# Replacing residues in a minibinder against Avd

The target is the diversity-generating retroelement protein Avd.

Target sequence: MERAEVPILKKTIELYKTYYNFLELFPKKDKYALGAKCEEYIIAVLELLLETSYLPKEAKRPILLAANNKFETLKIFIRVLRELKILDQKKYLTLQTTIQEIGRMFGGWIKTL

Starting binder sequence: EDEEDFEIILEALALLAMRAKNRSLKKLKKLYNYVERFEKYSYKGDKEKKKIKKLKKRIKKIIKKKEK

Predicted starting complex, target first:
Amino acid sequence: MERAEVPILKKTIELYKTYYNFLELFPKKDKYALGAKCEEYIIAVLELLLETSYLPKEAKRPILLAANNKFETLKIFIRVLRELKILDQKKYLTLQTTIQEIGRMFGGWIKTL
Amino acid sequence: EDEEDFEIILEALALLAMRAKNRSLKKLKKLYNYVERFEKYSYKGDKEKKKIKKLKKRIKKIIKKKEK
């Protein structure tokens, strides 16, 4: 029960590693603009998830909502990377698989709070 | 299960520590406090304890530089 953050952490780490490898291939302009912003949003989600670890249930909710907001913004930016063809379709779908899993975990956890 | 959870949390902390120089002092202090609690509440062998202590020292060093 108190381990709800660990499954999301695991998937968010997977997302970060996959994204990091793709980011290295971005054109320099994009790597240091939208590319870096997406990386920062993934890191922000990890920070907020860890912040919930030692809090009582009621105190977790606002932090978890903040993490979910960052995650939703990240999803929009990843879609923009695809629309700008900075990510090809295969790379985008790889990220989307992990992103959808994380989204379901956020939704499920927020419901219990 | 407990060992897997430990490794996942340790990996998250390592990623955040890797980016520590780019983090605000406020965020670094939050990270340091988390690592201290993780060290205190995680019972693991000597090898795992050394990994946590290494992260803690690295973060503390960066905090001290930023406070100058």

Nothing here was measured: every structure and every effect on binding is a computed prediction.

## Round 1: L13F

Q: L13, in the binder's first helix, only grazes target L50. Is L13F an upgrade over the starting sequence?

A: No, it is predicted to be a large downgrade, so the starting design remains the parent sequence. The ring settles against target L50, but binder Y34 loses that contact, and two salt bridges to target E40 disappear. The added bulk may displace a useful neighbor.

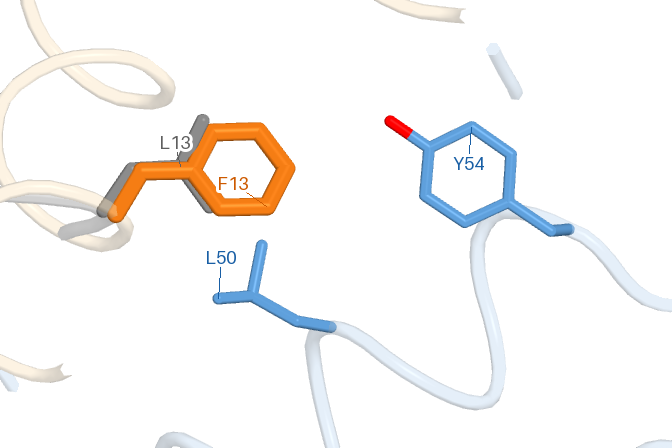
L13F near target L50 and Y54, with the old side chain gray, the new one orange and target residues blue. Dashes in these pictures mark polar contacts in a single prediction; a bond that most other predictions lack is treated as absent in the text.

## Round 2: D5N and E11I

Q: In the first helix, binder D5 rests on target V6, while binder E11 touches target I13 and forms a salt bridge with K17. How do D5N and E11I change binding?

A: They erode predicted binding and are dropped. The contacts with target V6 and I13 survive, but isoleucine has no charge to pair with K17. That lost bridge is a plausible cause, though D5N may contribute.

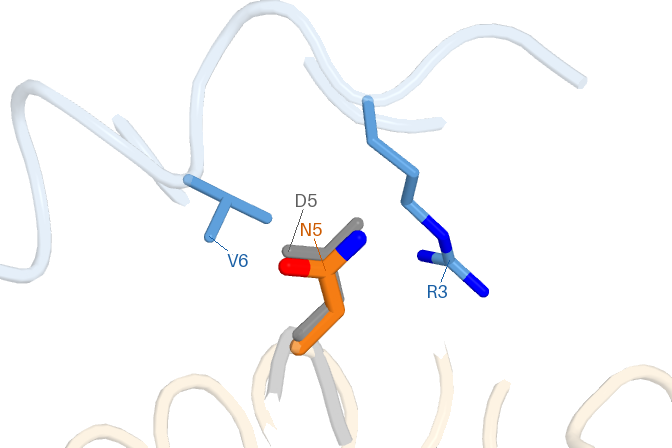
D5N beside target R3 and V6.

## Round 3: R37W and F38Q

Q: In the binder's second helix, R37 lies against target Y54, which binder F38 only brushes. True or false: R37W with F38Q strengthens binding?

A: False; modelled binding gets much weaker, and the parent sequence stands. The tryptophan still meets target Y54, and the glutamine skims S53. These contacts do not explain so large a loss.

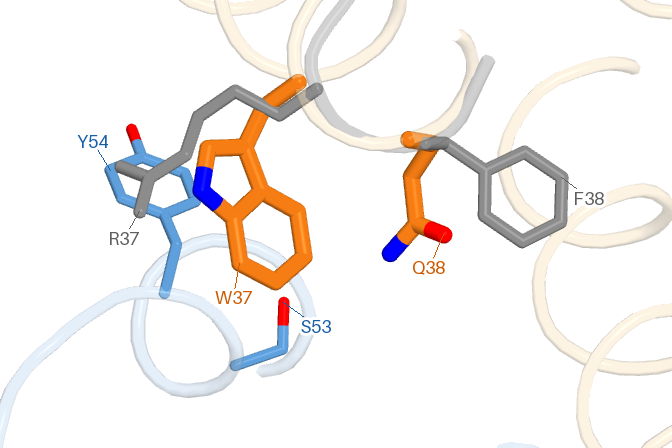
R37W and F38Q with target S53 and Y54.

## Round 4: R19Y and Y41V

Q: Binder R19, in the first helix, bridges to target E39 and E40 and touches I43. Binder Y41, in the second, grazes target Y54. Do R19Y and Y41V make a stronger binder or a weaker one?

A: Neither; predicted binding is about equivalent, and the pair is not kept. Binder Y19 hydrogen-bonds to target Y16 and E39 and still covers I43, while binder V41 makes no lasting contact. The ring's interactions may offset the lost salt bridges.

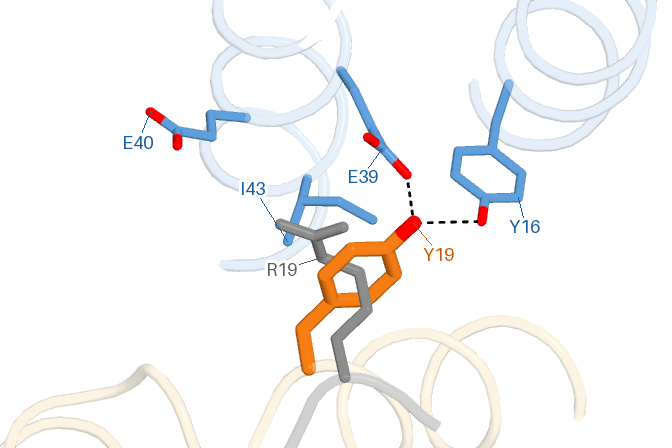
R19Y among target Y16, E39, E40 and I43.

## Round 5: I8M and E11M

Q: Binder I8, in the first helix, nestles against target V6, L9 and K10, while binder E11 pairs with target K17. Are I8M and E11M an upgrade?

A: No, they are a steep computed downgrade and are discarded. Binder M8 trades target V6 and L9 for I13, and binder M11 touches target K17 without a salt bridge. Either the shifted packing or the missing charge could be responsible.

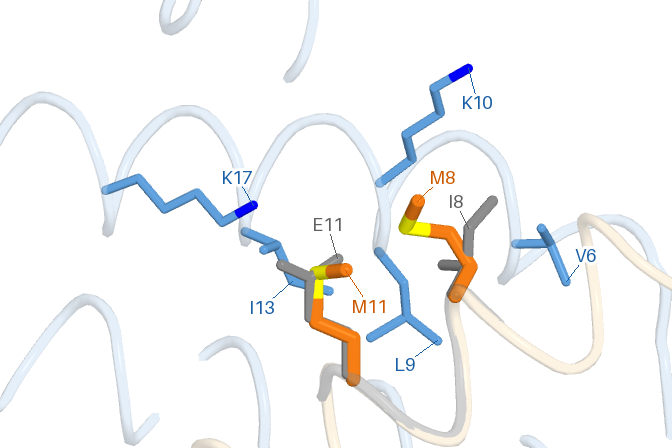
I8M and E11M with target V6, L9, K10, I13 and K17.

## Round 6: R37Q

Q: Binder R37 leans on the ring of target Y54. What does R37Q do to binding?

A: It weakens predicted binding, so arginine stays. Glutamine still reaches target Y54, but binder Y34 loses its packing and hydrogen bond with target S53. Arginine's flat, positive tip suits aromatic rings and may help seat this helix.

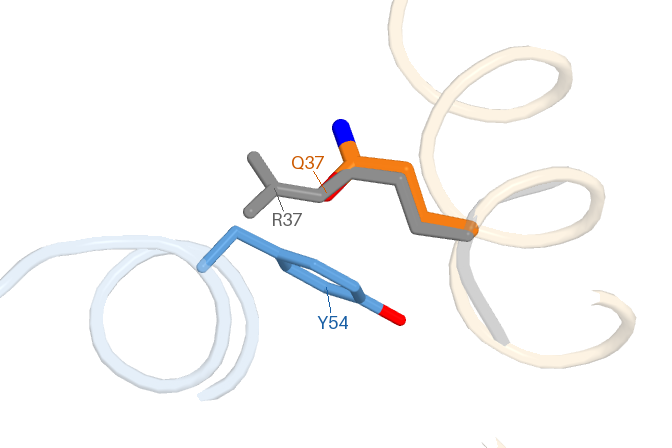
R37Q next to target Y54.

## Round 7: K27Q

Q: K27, in the binder's second helix, forms a salt bridge with target E47. True or false: K27Q strengthens binding?

A: False; binding is expected to weaken, and lysine is retained. Neutral glutamine hardly reaches target E47, suggesting that this acidic stretch prefers a positive partner.

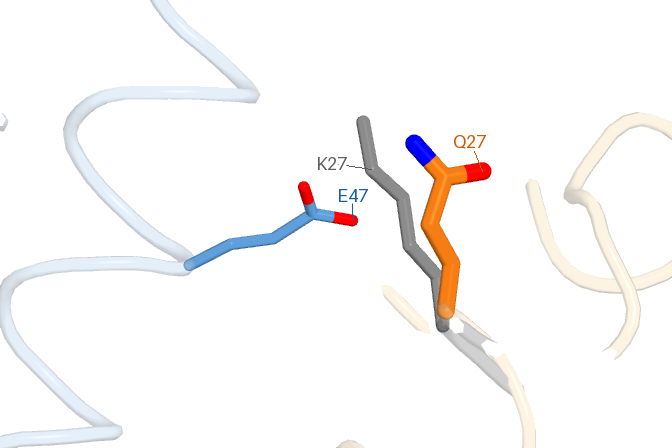
K27Q opposite target E47.

## Round 8: E1M

Q: E1, in the loop at the binder's N-terminus, has no lasting contact with the target. Does E1M give a stronger binder or a weaker one?

A: A stronger one in the prediction, and E1M joins the parent sequence. Methionine makes no steady contact either, so the contacts leave this gain unexplained.

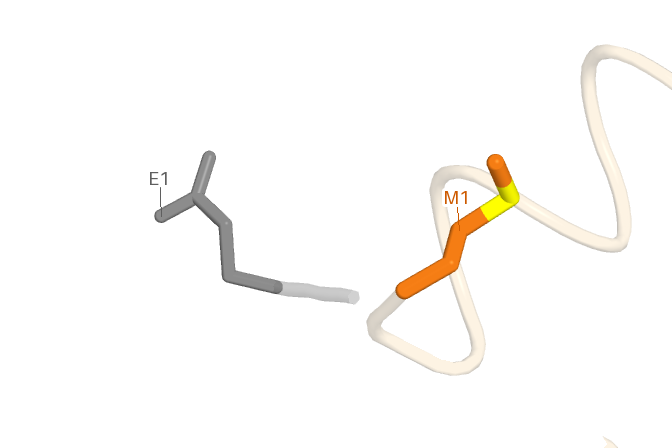
E1M, with the old binder laid onto the new pose and no target residue near enough to draw.

## Round 9: I9Y and L13F

Q: In the first helix, binder I9 sits against target V6, and binder L13 skims target L50. Do I9Y and L13F upgrade the new parent sequence?

A: No, the pair is a predicted downgrade and is set aside. Binder Y9 hydrogen-bonds to target E5, and both new rings reach target L50. Binder Y34, however, loses its packing against target L50 and S53. The first helix seems to gain ground at the second's expense.

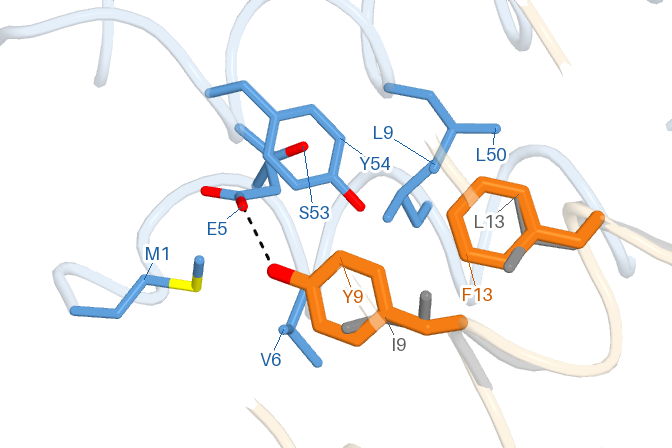
I9Y and L13F near target E5, V6, L9, L50 and S53.

## Round 10: A12L

Q: Binder A12, in the first helix, lightly touches target L9, I13 and L50. How does A12L affect binding?

A: It sharply erodes modelled binding, so alanine stays. Leucine presses into target L9, L46 and L50, while binder I8, I9 and L15 each lose a contact. Although its chemistry matches this hydrophobic patch, it probably acts as a wedge under the helix.

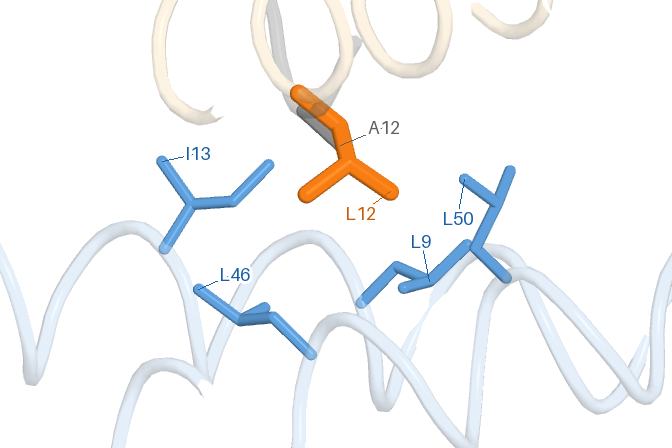
A12L among target L9, I13, L46 and L50.

## Round 11: L13F

Q: Binder L13 still only brushes target L50. True or false: L13F strengthens binding now that the parent sequence carries E1M?

A: False; predicted binding gets weaker, and leucine remains. The ring again takes up target L50 as binder Y34 loses its packing there. The repeated exchange suggests that the two compete for the same surface.

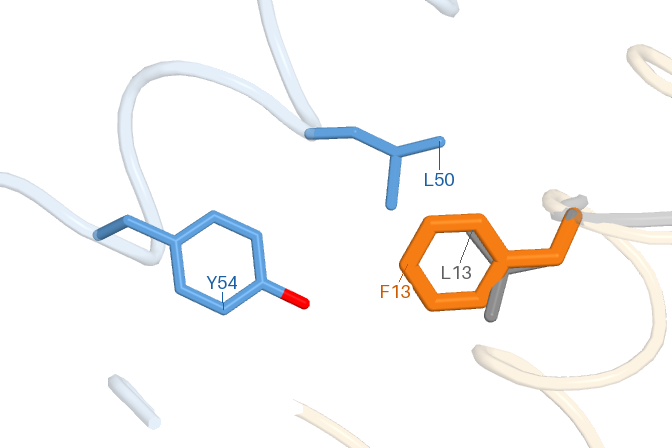
L13F alongside target L50 and Y54.

## Round 12: A12L and K44L

Q: Binder A12 grazes target L9, I13 and L50, while binder K44 sits in a loop with no steady target contact. Is the variant with A12L and K44L stronger or weaker?

A: It is computed to be a far weaker binder, and neither replacement is kept. Binder L12 again meets target L9, L46 and L50 as its neighbors lose contacts, and binder L44 finds no partner. Crowding at position 12 is the likely cause, since A12L alone fares similarly.

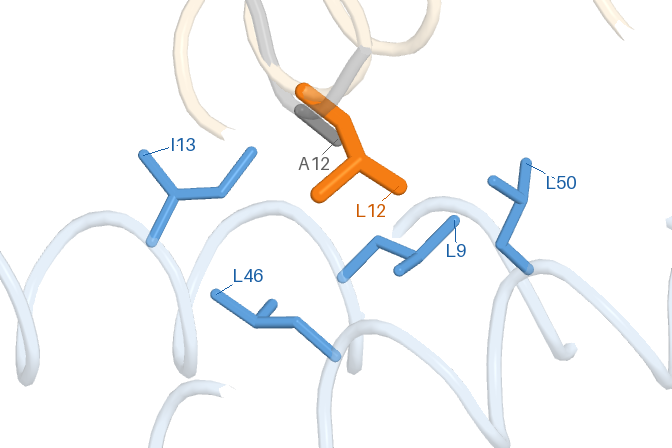
A12L facing target L9, I13, L46 and L50.

## Round 13: R19A and K49L

Q: In this parent sequence, binder R19 bridges to target E39 and lies against I43. Binder K49, in the third helix, has no lasting target contact. Are R19A and K49L an upgrade?

A: No, they are a modelled downgrade and are dropped. Alanine keeps target I43 but loses E39, and binder L49 adds no contact. Position 19 may need a longer reach, though K49L could also matter.

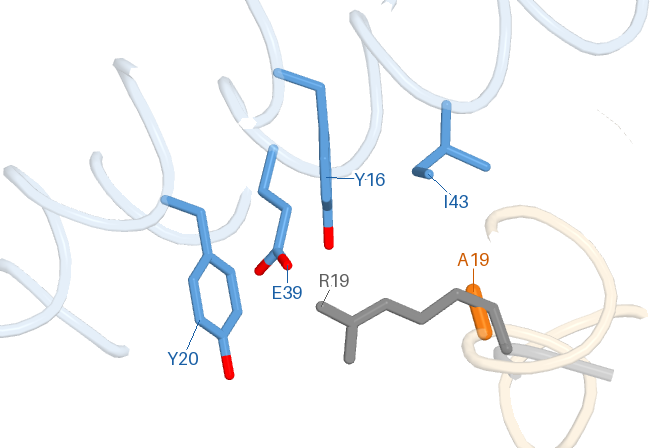
R19A with target Y16, Y20, E39 and I43.

## Round 14: D5S and I9Y

Q: Binder D5 and I9 both rest on target V6. What happens to binding with D5S and I9Y?

A: It is predicted to decline, leaving the parent sequence unchanged. Serine keeps target V6, while tyrosine hydrogen-bonds to target E5 and spreads as far as L50 and S53. Binder Y34 loses its packing with target S53, so the new ring may again be intruding.

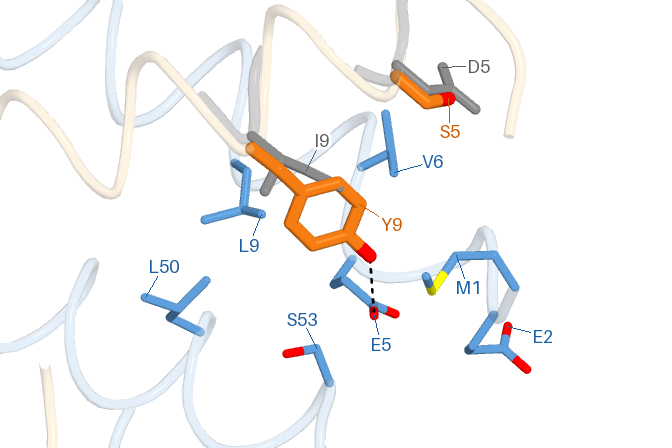
D5S and I9Y near target E5, V6, L9, L50 and S53.

## Round 15: A12L and R19A

Q: Binder A12 skims target L9, I13 and L50, and binder R19 engages target E39 and I43. True or false: combining A12L and R19A strengthens binding?

A: False; computed binding weakens, and both are left behind. The leucine meets target L46 and L50, but binder D5 and I9 come away from target V6, and salt bridges from binder positions 19 and 30 vanish. Wedging remains plausible, although the contacts do not show why the loss is milder than with A12L alone.

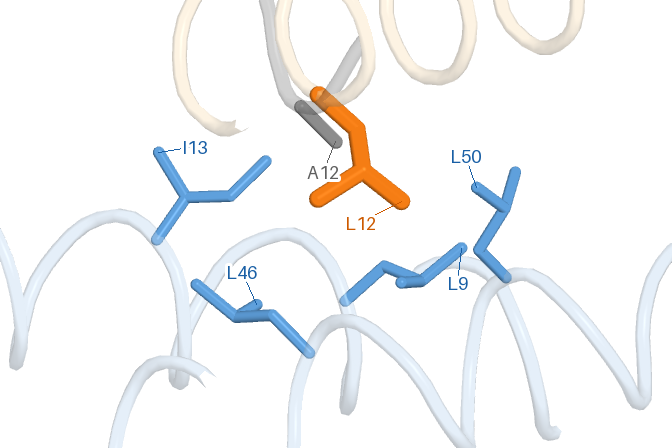
A12L beside target L9, I13, L46 and L50.

## Round 16: I8T and R19Y

Q: Binder I8 contacts target V6, L9 and K10, while binder R19 pairs with target E39 and touches I43. Do I8T and R19Y make a stronger binder or a weaker one?

A: A stronger predicted binder, so both join E1M in the parent sequence. Threonine, branched like isoleucine but smaller, keeps the same partners, and tyrosine lies across target E39 and I43. Binder A12 and L16 now settle against target L9 and L46, respectively, and binder R23 exchanges target E47 for E39. The helix may sit more snugly, but neither replacement can take the credit alone.

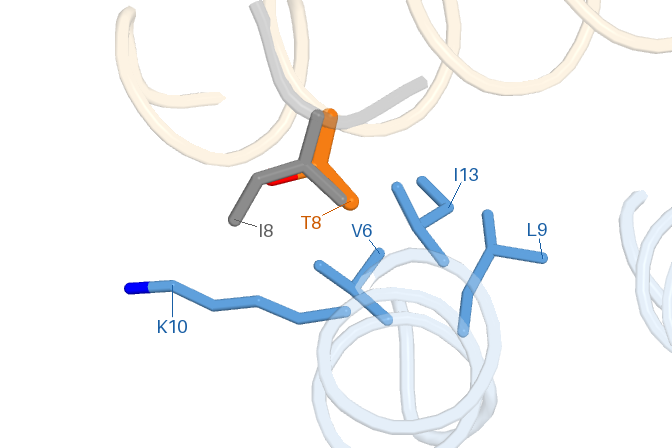
I8T with target V6, L9, K10 and I13.

## Round 17: I9Y

Q: Binder I9 still rests against target V6. Is I9Y by itself an upgrade over the updated parent sequence?

A: No, it is an expected downgrade, and isoleucine stays. Tyrosine adds a hydrogen bond to target E5 and reaches L9 and L50. Meanwhile, binder Y34 loses its hydrogen bond to the backbone of target L50 and its packing with S53. That disturbance probably outweighs the new contacts.

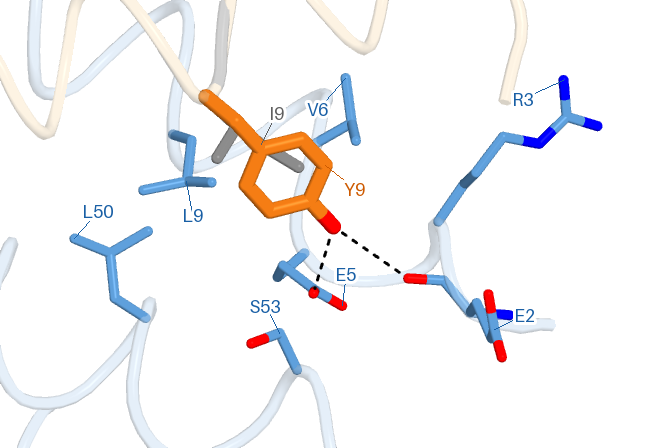
I9Y among target E5, V6, L9, L50 and S53.

## Round 18: L15I and K68Q

Q: Binder L15, in the first helix, lies against target I13 and Y16, while K68, at the binder's C-terminus, has no steady target contact. How do L15I and K68Q change binding?

A: They leave predicted binding about as it is and are not adopted. Isoleucine keeps both partners and glutamine gains none, so position 15 appears to tolerate a similar hydrophobic side chain.

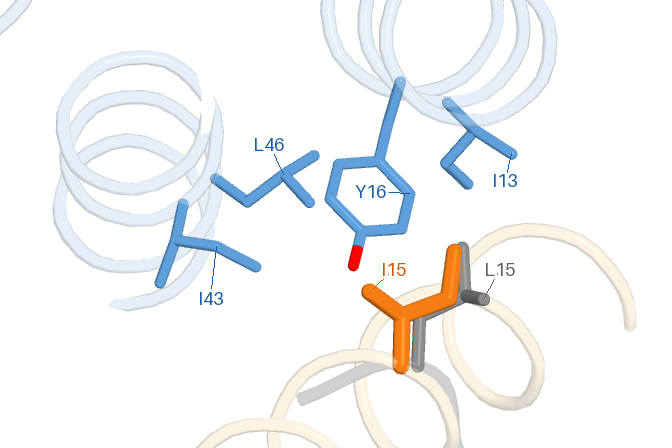
L15I with target I13, Y16, I43 and L46.

## The final design

The best design overall comes from round 16. It carries E1M, I8T and R19Y and is predicted to bind better than the starting sequence.

Final sequence: MDEEDFETILEALALLAMYAKNRSLKKLKKLYNYVERFEKYSYKGDKEKKKIKKLKKRIKKIIKKKEK

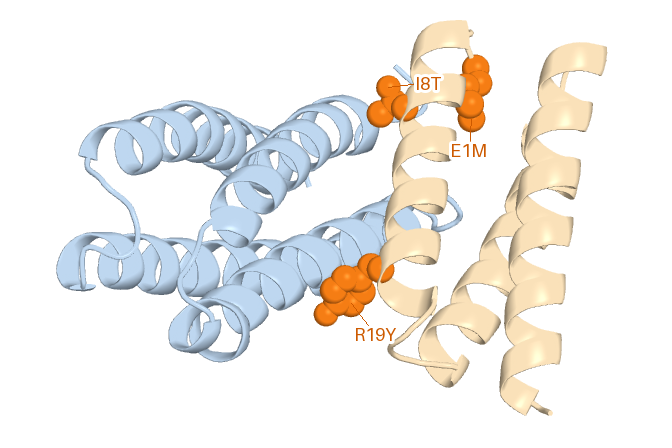
The whole final complex, with the target pale blue, the binder pale orange and the side chains changed by E1M, I8T and R19Y as orange spheres.

## What Avd wants from a binder

The predictions favor a first helix that lies close against target V6, L9, I13, Y16, I43 and L46. On the binder, that means a small alanine at 12 and aliphatic side chains at 9, 13, 15 and 16. Threonine at 8 and tyrosine at 19 are favored as a pair, and methionine at 1 helps for no evident structural reason.

Complementary charges border this patch in the model. Binder E4 and E11 pair with target K10 and K17, while binder R23, K27 and K30 pair with target E39, E47 and E51. The case is clearest for binder K27, the only one of these replaced alone. On the binder's second helix, the predictions favor arginine at 37 against target Y54, and an undisturbed Y34, whose ring and hydroxyl engage target L50, S53 and Y54.

The predictions argue against removing the charges at binder positions 27 and 37 and, less certainly, against neutralizing 11 or trimming 19 to alanine. Most consistently, they disfavor extra bulk at 9, 12 and 13. Each larger side chain tried there gains contact with target L50, yet other contacts give way and predicted binding falls.